Mutations in a minibinder against a bacterial restriction endonuclease

Target, a bacterial restriction endonuclease: MNELQELASLIKQRNQIDSLISVIINRPAIIGHTGEYIASRIFGIRLAESASHKGIDGYFTDGSLQGRSVNIKWYTKKTGLLDINPDCLPDYFLVMTGGKGSAVSSKGKTLPWCIKHVYLFDAAELVNELAARGVGIGIATSVKKDMWEQAEIYPVQRNRLFEVNEEMARQLRLFDF

Starting binder, 63 residues: NNEEEIEEEIKEIVEMAILKIEFIMDKIEEAEAEGDEAMIKFLLKSIVQVMKDAIQDLKEVLQ

This is the structural model for those sequences.
Amino acid sequence: MNELQELASLIKQRNQIDSLISVIINRPAIIGHTGEYIASRIFGIRLAESASHKGIDGYFTDGSLQGRSVNIKWYTKKTGLLDINPDCLPDYFLVMTGGKGSAVSSKGKTLPWCIKHVYLFDAAELVNELAARGVGIGIATSVKKDMWEQAEIYPVQRNRLFEVNEEMARQLRLFDF
Amino acid sequence: NNEEEIEEEIKEIVEMAILKIEFIMDKIEEAEAEGDEAMIKFLLKSIVQVMKDAIQDLKEVLQ
Repeated sequence: MNELQELASLIKQRNQIDSLISVIINRPAIIGHTGEYIASRIFGIRLAESASHKGIDGYFTDGSLQGRSVNIKWYTKKTGLLDINPDCLPDYFLVMTGGKGSAVSSKGKTLPWCIKHVYLFDAAELVNELAARGVGIGIATSVKKDMWEQAEIYPVQRNRLFEVNEEMARQLRLFDF
Repeated sequence: NNEEEIEEEIKEIVEMAILKIEFIMDKIEEAEAEGDEAMIKFLLKSIVQVMKDAIQDLKEVLQ
């Protein structure tokens, strides 16, 4: 099989897989939509209708955080960057990440969609701490390692804002490639 | 020595700028998939601001 034939076959397979994912999540198969679906099913979040409130993807349905708003993010690698819109703060940021990115640039490489870590930030506390450290807040906010560590709920339960029980951990492991 | 410290600081500034630009480019791809042209324009301006901030940081190191 020559390289063009192999590429054509791979593109067909990719199109079929994206279509199958879209059926499961009932939305186009982009990482943001897929991550929102995964988080909603694992953590008990009712997804908001899309147009009403920028910065809020849904609301917790159970537990101590019931009724609290959340913005859901899925990054293919952990860079220390977090997208924060200070004009549209949720109560929480729930952030799923792949593995550490040590490369200066990812140019020319496709990063797999996987969940290696999950973090939960109290948004008001996060913004206050960033301001206290003199960090500019925006699309690509630099959040230092110690703040990420304190927010971690999976695989290490460092944060007590939300307890990841055994069933949640089992479900998260399905995406921990 | 002082020269090695300056070189390391320059590398860190450039490396962070590249990471931020790549991060914003990923968000542009998502905005394109959703047809959100206002968000695309905002994100492009954010890239320009990252570049301006990095240039300012480099100027301060090289003084």

The site lay mostly on target loops. Binder F23, in helix 1, sat against target Y75, L81, L82, D83 and A140, flanked by binder K20, I24 and K27. Further along that helix, A33 met target I30 and E34 met target H33. From binder helix 2, F42 and L43 rested on target I139. All structures and binding outcomes here were computed rather than measured.

Round 1 put M16->H and I24->Y into the starting design, which served as the template (the best design so far), and gave what was likely a poorer binder. Binder M16 had only grazed target L81 and S142, whereas binder I24 had packed against target I139 and A140. Tyrosine may have been too bulky there, but the mutant could not be placed reliably. The template was kept.

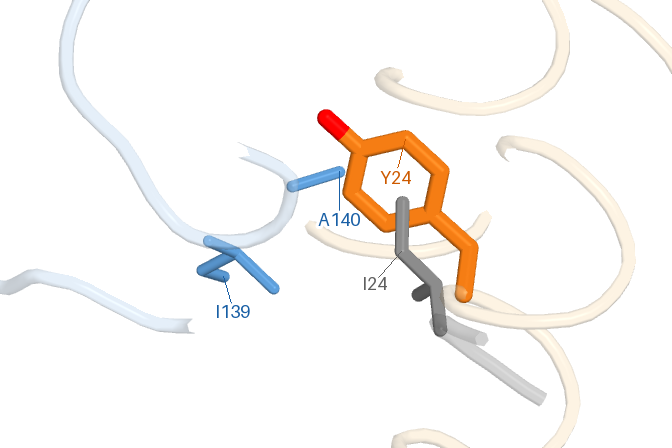
Binder I24->Y beside target I139 and A140, with the old side chain gray, the new one orange and target residues blue. Only one of the repeated predictions is pictured each time, with dashes for its possible hydrogen bonds; the text counts only contacts that most of the models share.

In round 2, the sequence containing E15->F, E22->M and F23->W was predicted to bind more loosely, and was dropped. Binder E15 and E22 had made little or no contact, so the larger ring at the closely surrounded position 23 was a plausible cause. No dependable model of the complex emerged to check this.

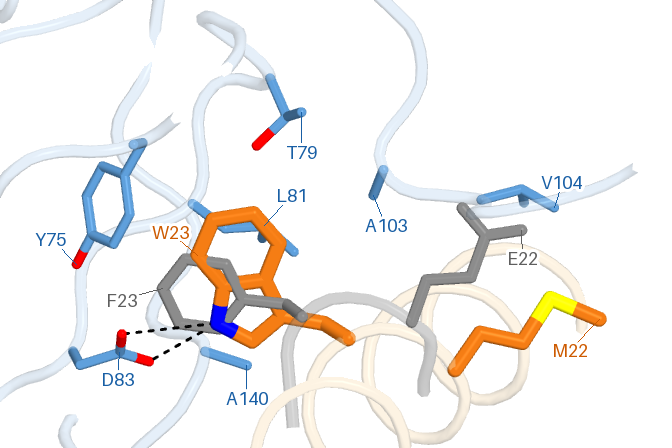
Binder F23->W and E22->M, with target Y75, L81, D83, V104 and A140.

Following I18->V, E34->M and L43->W in round 3, predicted binding was greatly reduced, and the template stood. Binder I18 had no lasting contact, but E34 had hydrogen-bonded to target H33, and binder L43 had leaned on target I139. Methionine lacks that hydrogen-bonding group and tryptophan needs more room than leucine, though the mutant's position was too uncertain to show what mattered.

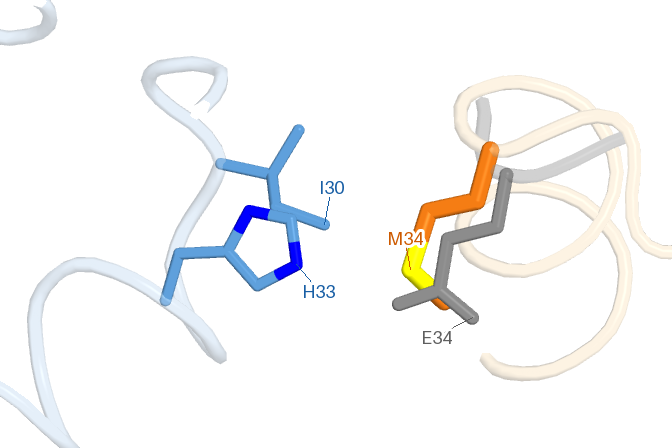
Binder E34->M near target I30 and H33.

What F23->M and E30->A did in round 4 was sharply reduce predicted binding, and neither was kept. Binder E30 had only brushed target I31 and G32. The likelier loss was the flat ring of binder F23, whose packing a flexible methionine might not reproduce. The new contacts could not be established.

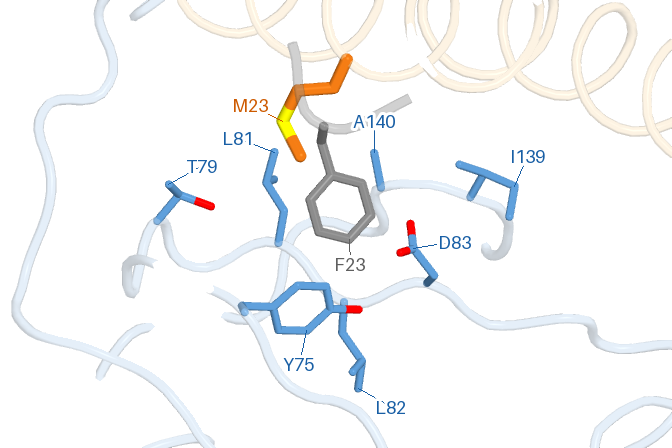
Binder F23->M among target Y75, L81, L82, D83 and A140.

With E15->P, F23->D and E34->Q in round 5, predicted binding suffered badly, and the set was discarded. No trustworthy placement was found. Aspartate would have brought negative charge into a largely hydrophobic patch beside target D83, while proline could have distorted binder helix 1. Glutamine could in principle still have hydrogen-bonded to target H33.

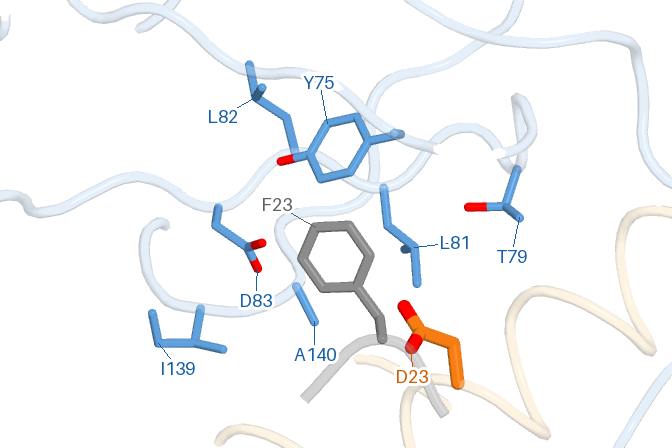
Binder F23->D with target Y75, L81, D83 and A140.

Round 6 introduced E34->L and M51->K, giving what was likely a better binder than the template. Binder position 34 traded its hydrogen bond to target H33 for packing against target P28, I30 and H33, suggesting that this patch suited a nonpolar side chain. Position 51, in binder helix 2, made no regular contact before or after. Elsewhere, binder L19 gained contact with target T79 and L81. Both mutations entered the template.

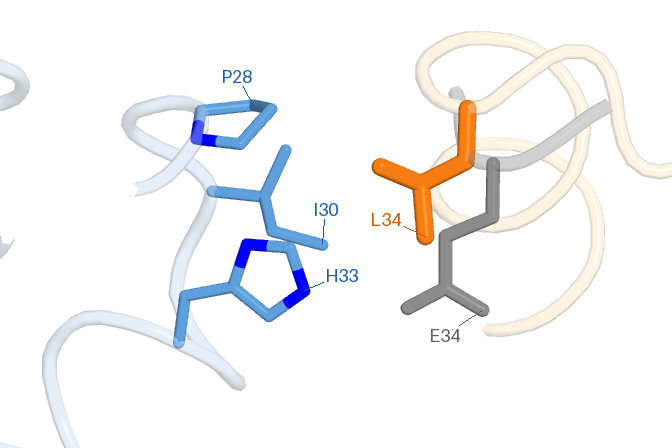
Binder E34->L beside target P28, I30 and H33.

The round 7 sequence, containing L19->R and F23->L, was predicted to bind far more loosely and was set aside. Binder L19 had lain against target T79 and L81, next to the patch covered by binder F23. Adding charge and removing the ring may have undermined both contacts, although the mutant had no convincing bound arrangement.

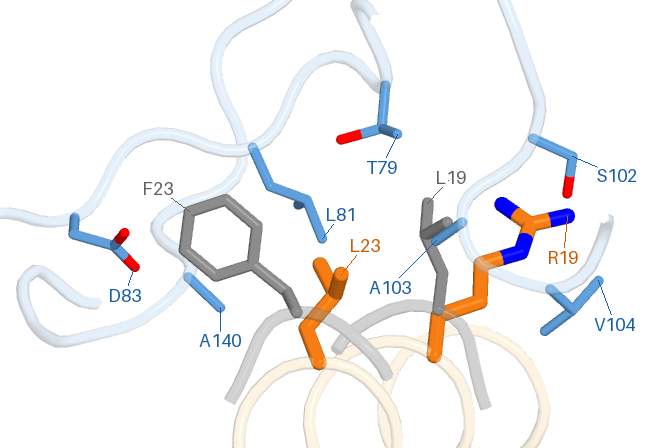
Binder F23->L and L19->R, with target T79, L81, D83 and A140.

Following E22->D, K27->M and F42->T in round 8, predicted binding was enhanced, and all three were carried forward. The shorter binder D22 lost a hydrogen bond to target S105. Binder M27 still packed against target D83 and I139, but without lysine's salt bridge to D83. Binder T42 only skimmed target I139, and binder I24 lost its packing there. These losses did not explain the gain.

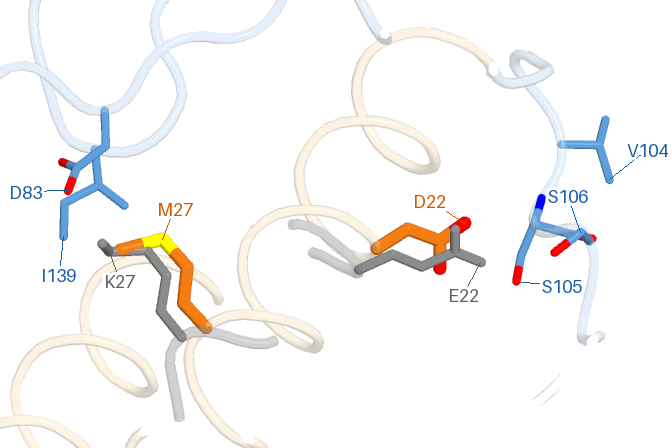
Binder E22->D and K27->M, with target D83, S105 and I139.

The effect of F23->T and L34->F in round 9 was to cut predicted binding severely, so the template remained. The binder adopted a different orientation. Its small T23 reached only target L81, and its F34 made no stable contact where leucine had covered target P28, I30 and H33. Losing the ring at position 23 may have unseated the helix.

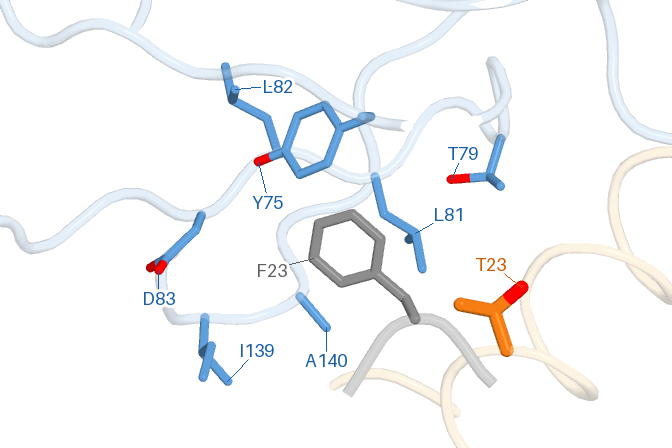
Binder F23->T among target Y75, L81, L82, D83 and A140.

With I18->V and L43->W in round 10, predicted binding suffered heavily, and both were rejected. Binder V18 lost isoleucine's faint contact with target A103 and S105. Binder W43 still lay on target I139, and binder I24 regained contact there, so the contacts offered little explanation. The same pair had appeared in round 3. Tryptophan's bulk or valine's weaker helix preference could have been responsible, but neither was tested alone.

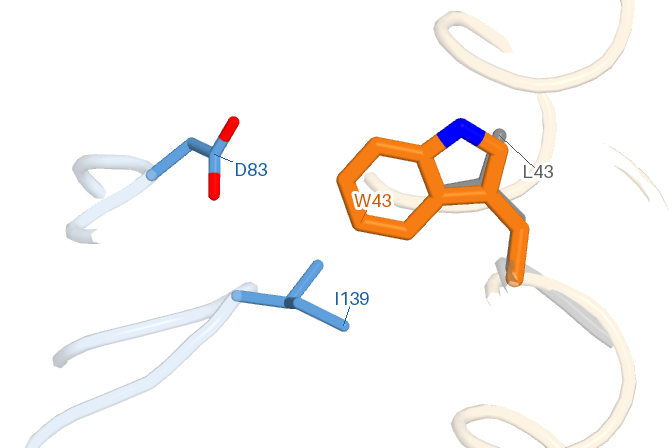
Binder L43->W near target D83 and I139.

Round 11 made M27->E and S46->A, producing what was likely a better binder, which became the template. A46, in binder helix 2, packed against target I139, which serine had scarcely reached. Binder I24 also returned to target I139, while binder F23 lost target L82. Binder E27 replaced methionine's packing with a negative charge near target D83, normally a repulsive pairing. Alanine, being nonpolar and helix-favoring, may have outweighed that cost.

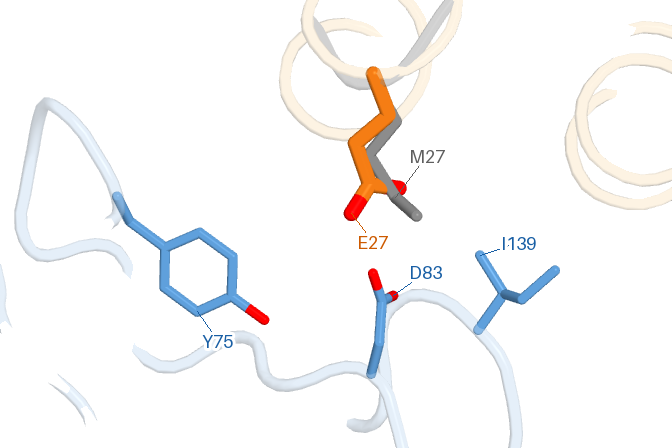
Binder M27->E with target Y75, D83 and I139.

In round 12, the sequence carrying E15->I, F23->V and E27->I was expected to bind much more loosely, and was not kept. Binder E15 had only grazed target A103. Binder I27 removed the like charge beside target D83, but valine was probably too small to span target Y75, L81 and A140 as phenylalanine had. The complex was too uncertain to confirm this.

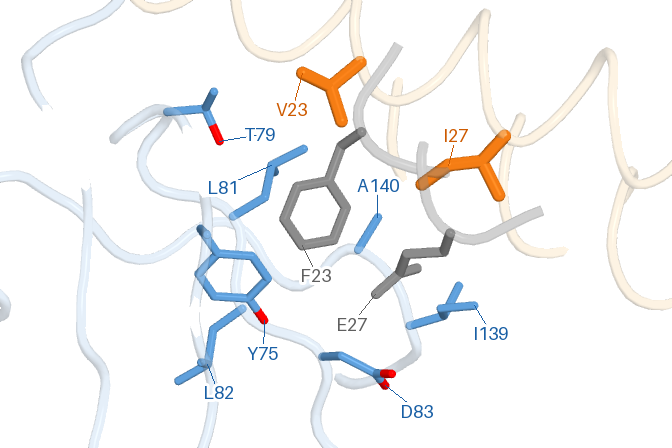
Binder F23->V and E27->I, with target Y75, L81, D83, I139 and A140.

After E27->L and L34->F in round 13, predicted binding was greatly reduced, leaving the template unchanged. Binder L27 packed against target D83, binder F34 touched target H33 as well as I30, and binder F23 recovered target L82. However, binder I24 and A46 both came off target I139. That loss may have counted for more than relieving the charge repulsion.

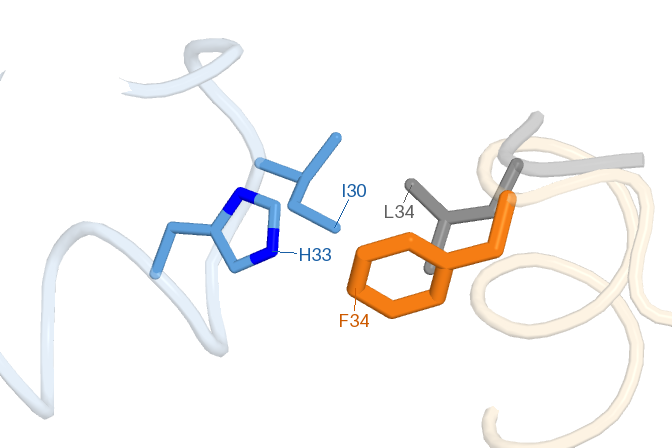
Binder L34->F beside target I30 and H33.

What E30->G and L43->E did in round 14 was reduce predicted binding, and both were dropped. In the template, binder E30 packed against target I30 and hydrogen-bonded to the backbone of target G32. Glycine did neither, and tends to loosen helices. Binder E43 exchanged hydrophobic contact with target I139 for a like charge near target D83. Either mutation could have accounted for the decline.

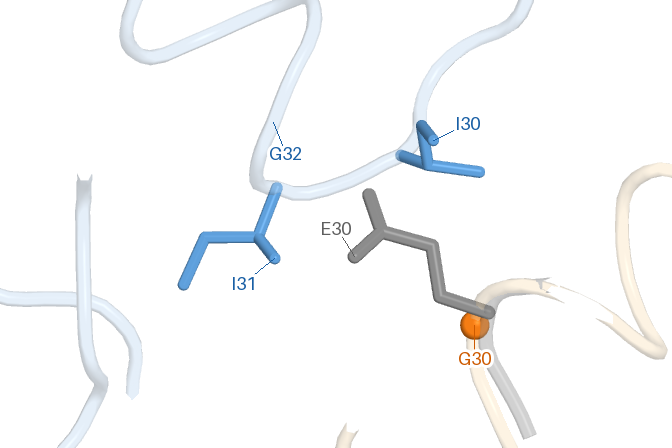
Binder E30->G near target I30, I31 and G32.

With F23->W and A33->I in round 15, predicted binding suffered, and the template stayed. Binder W23 kept the contacts with target Y75, L81, D83 and A140 and added a hydrogen bond to D83. Binder I33, like alanine, hardly reached target I30. The contacts left the decline unexplained, though here and in round 2 the tryptophan variants lost less than those with a nonaromatic residue at position 23.

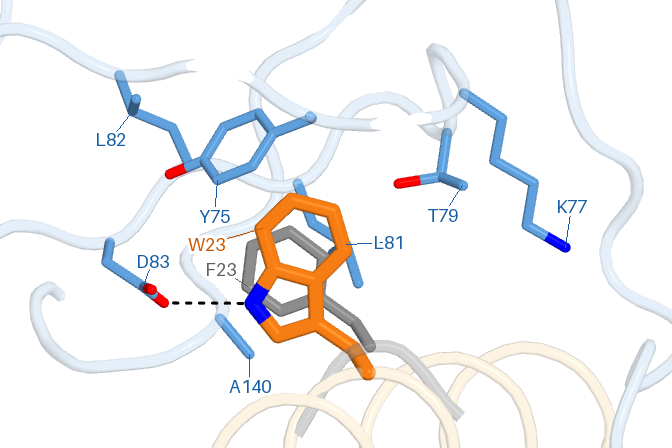
Binder F23->W among target Y75, L81, D83 and A140.

Round 16 introduced E15->Y and L34->F, giving what was likely a poorer binder than the template, and neither was adopted. Binder Y15 lost a marginal contact with target A103. Binder F34 reached target P28 and H33 in addition to I30, yet the wider contact brought no net benefit. All three variants with F34 fared worse, although each carried another mutation.

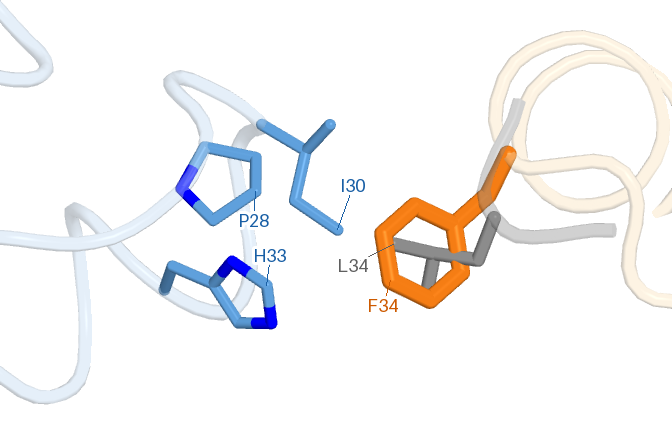
Binder L34->F with target P28, I30 and H33.

The round 17 sequence, containing M16->W, E30->Y and L34->N, was predicted to bind far more loosely and was discarded. The binder shifted. Where its M16 had brushed target L81 and S142, W16 packed against target T79, G80, K145 and W148, and binder E12 formed a salt bridge with target K145. Meanwhile, binder positions 30 and 34 left target I30, binder F23 lost target Y75 and D83, and binder K20 lost target A140. The new contacts apparently could not make up for the old ones.

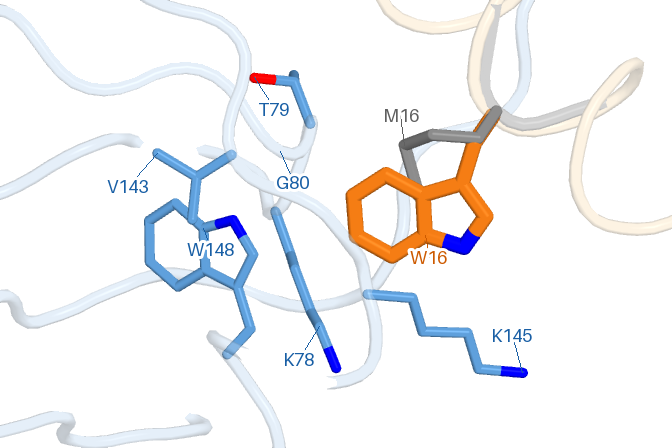
Binder M16->W, with the old binder laid onto the new pose, near target T79, G80, K145 and W148.

The best design overall was the template from round 11. It carried E22->D, K27->E, E34->L, F42->T, S46->A and M51->K relative to the start, and was predicted to bind far better, with a confidently modelled interface.

Final binder: NNEEEIEEEIKEIVEMAILKIDFIMDEIEEAEALGDEAMIKTLLKAIVQVKKDAIQDLKEVLQ

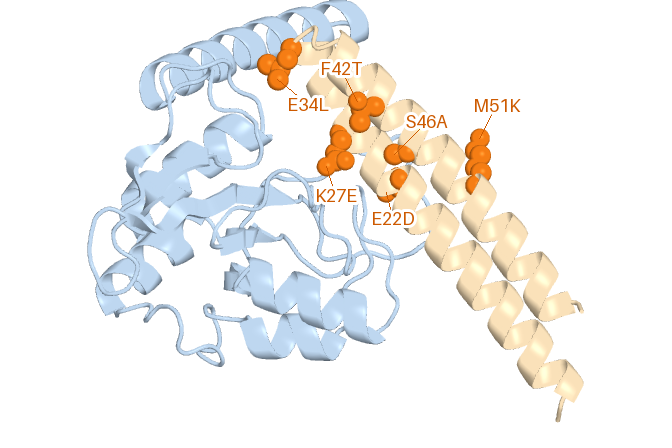
The whole final complex, with the target pale blue, the binder pale orange and the side chains that differ from the start as orange spheres.

Taken together, the predictions favored phenylalanine at binder position 23, against target Y75, L81, D83 and A140. Every variant that replaced it fared worse, though always alongside other mutations. Around it, binder L19 met target T79, binder K20 lay on target L81 and A140, and binder D22 formed a salt bridge with target K77. The favored design surrounded target I139 with modest aliphatic side chains, namely binder I24, L43 and A46. At target I30 it placed binder L34 and E30, the latter also hydrogen-bonding to the backbone of target G32. A salt bridge from binder position 27 to target D83 appeared dispensable, although glutamate there was never shown to help by itself.

The predictions went against variants with small or nonaromatic residues at binder position 23, large aromatics at 24, 34 or 43, or glycine at 30 combined with an acid at 43. Extra contacts from bigger side chains did not pay off, least of all when packing around binder F23 or target I139 was lost.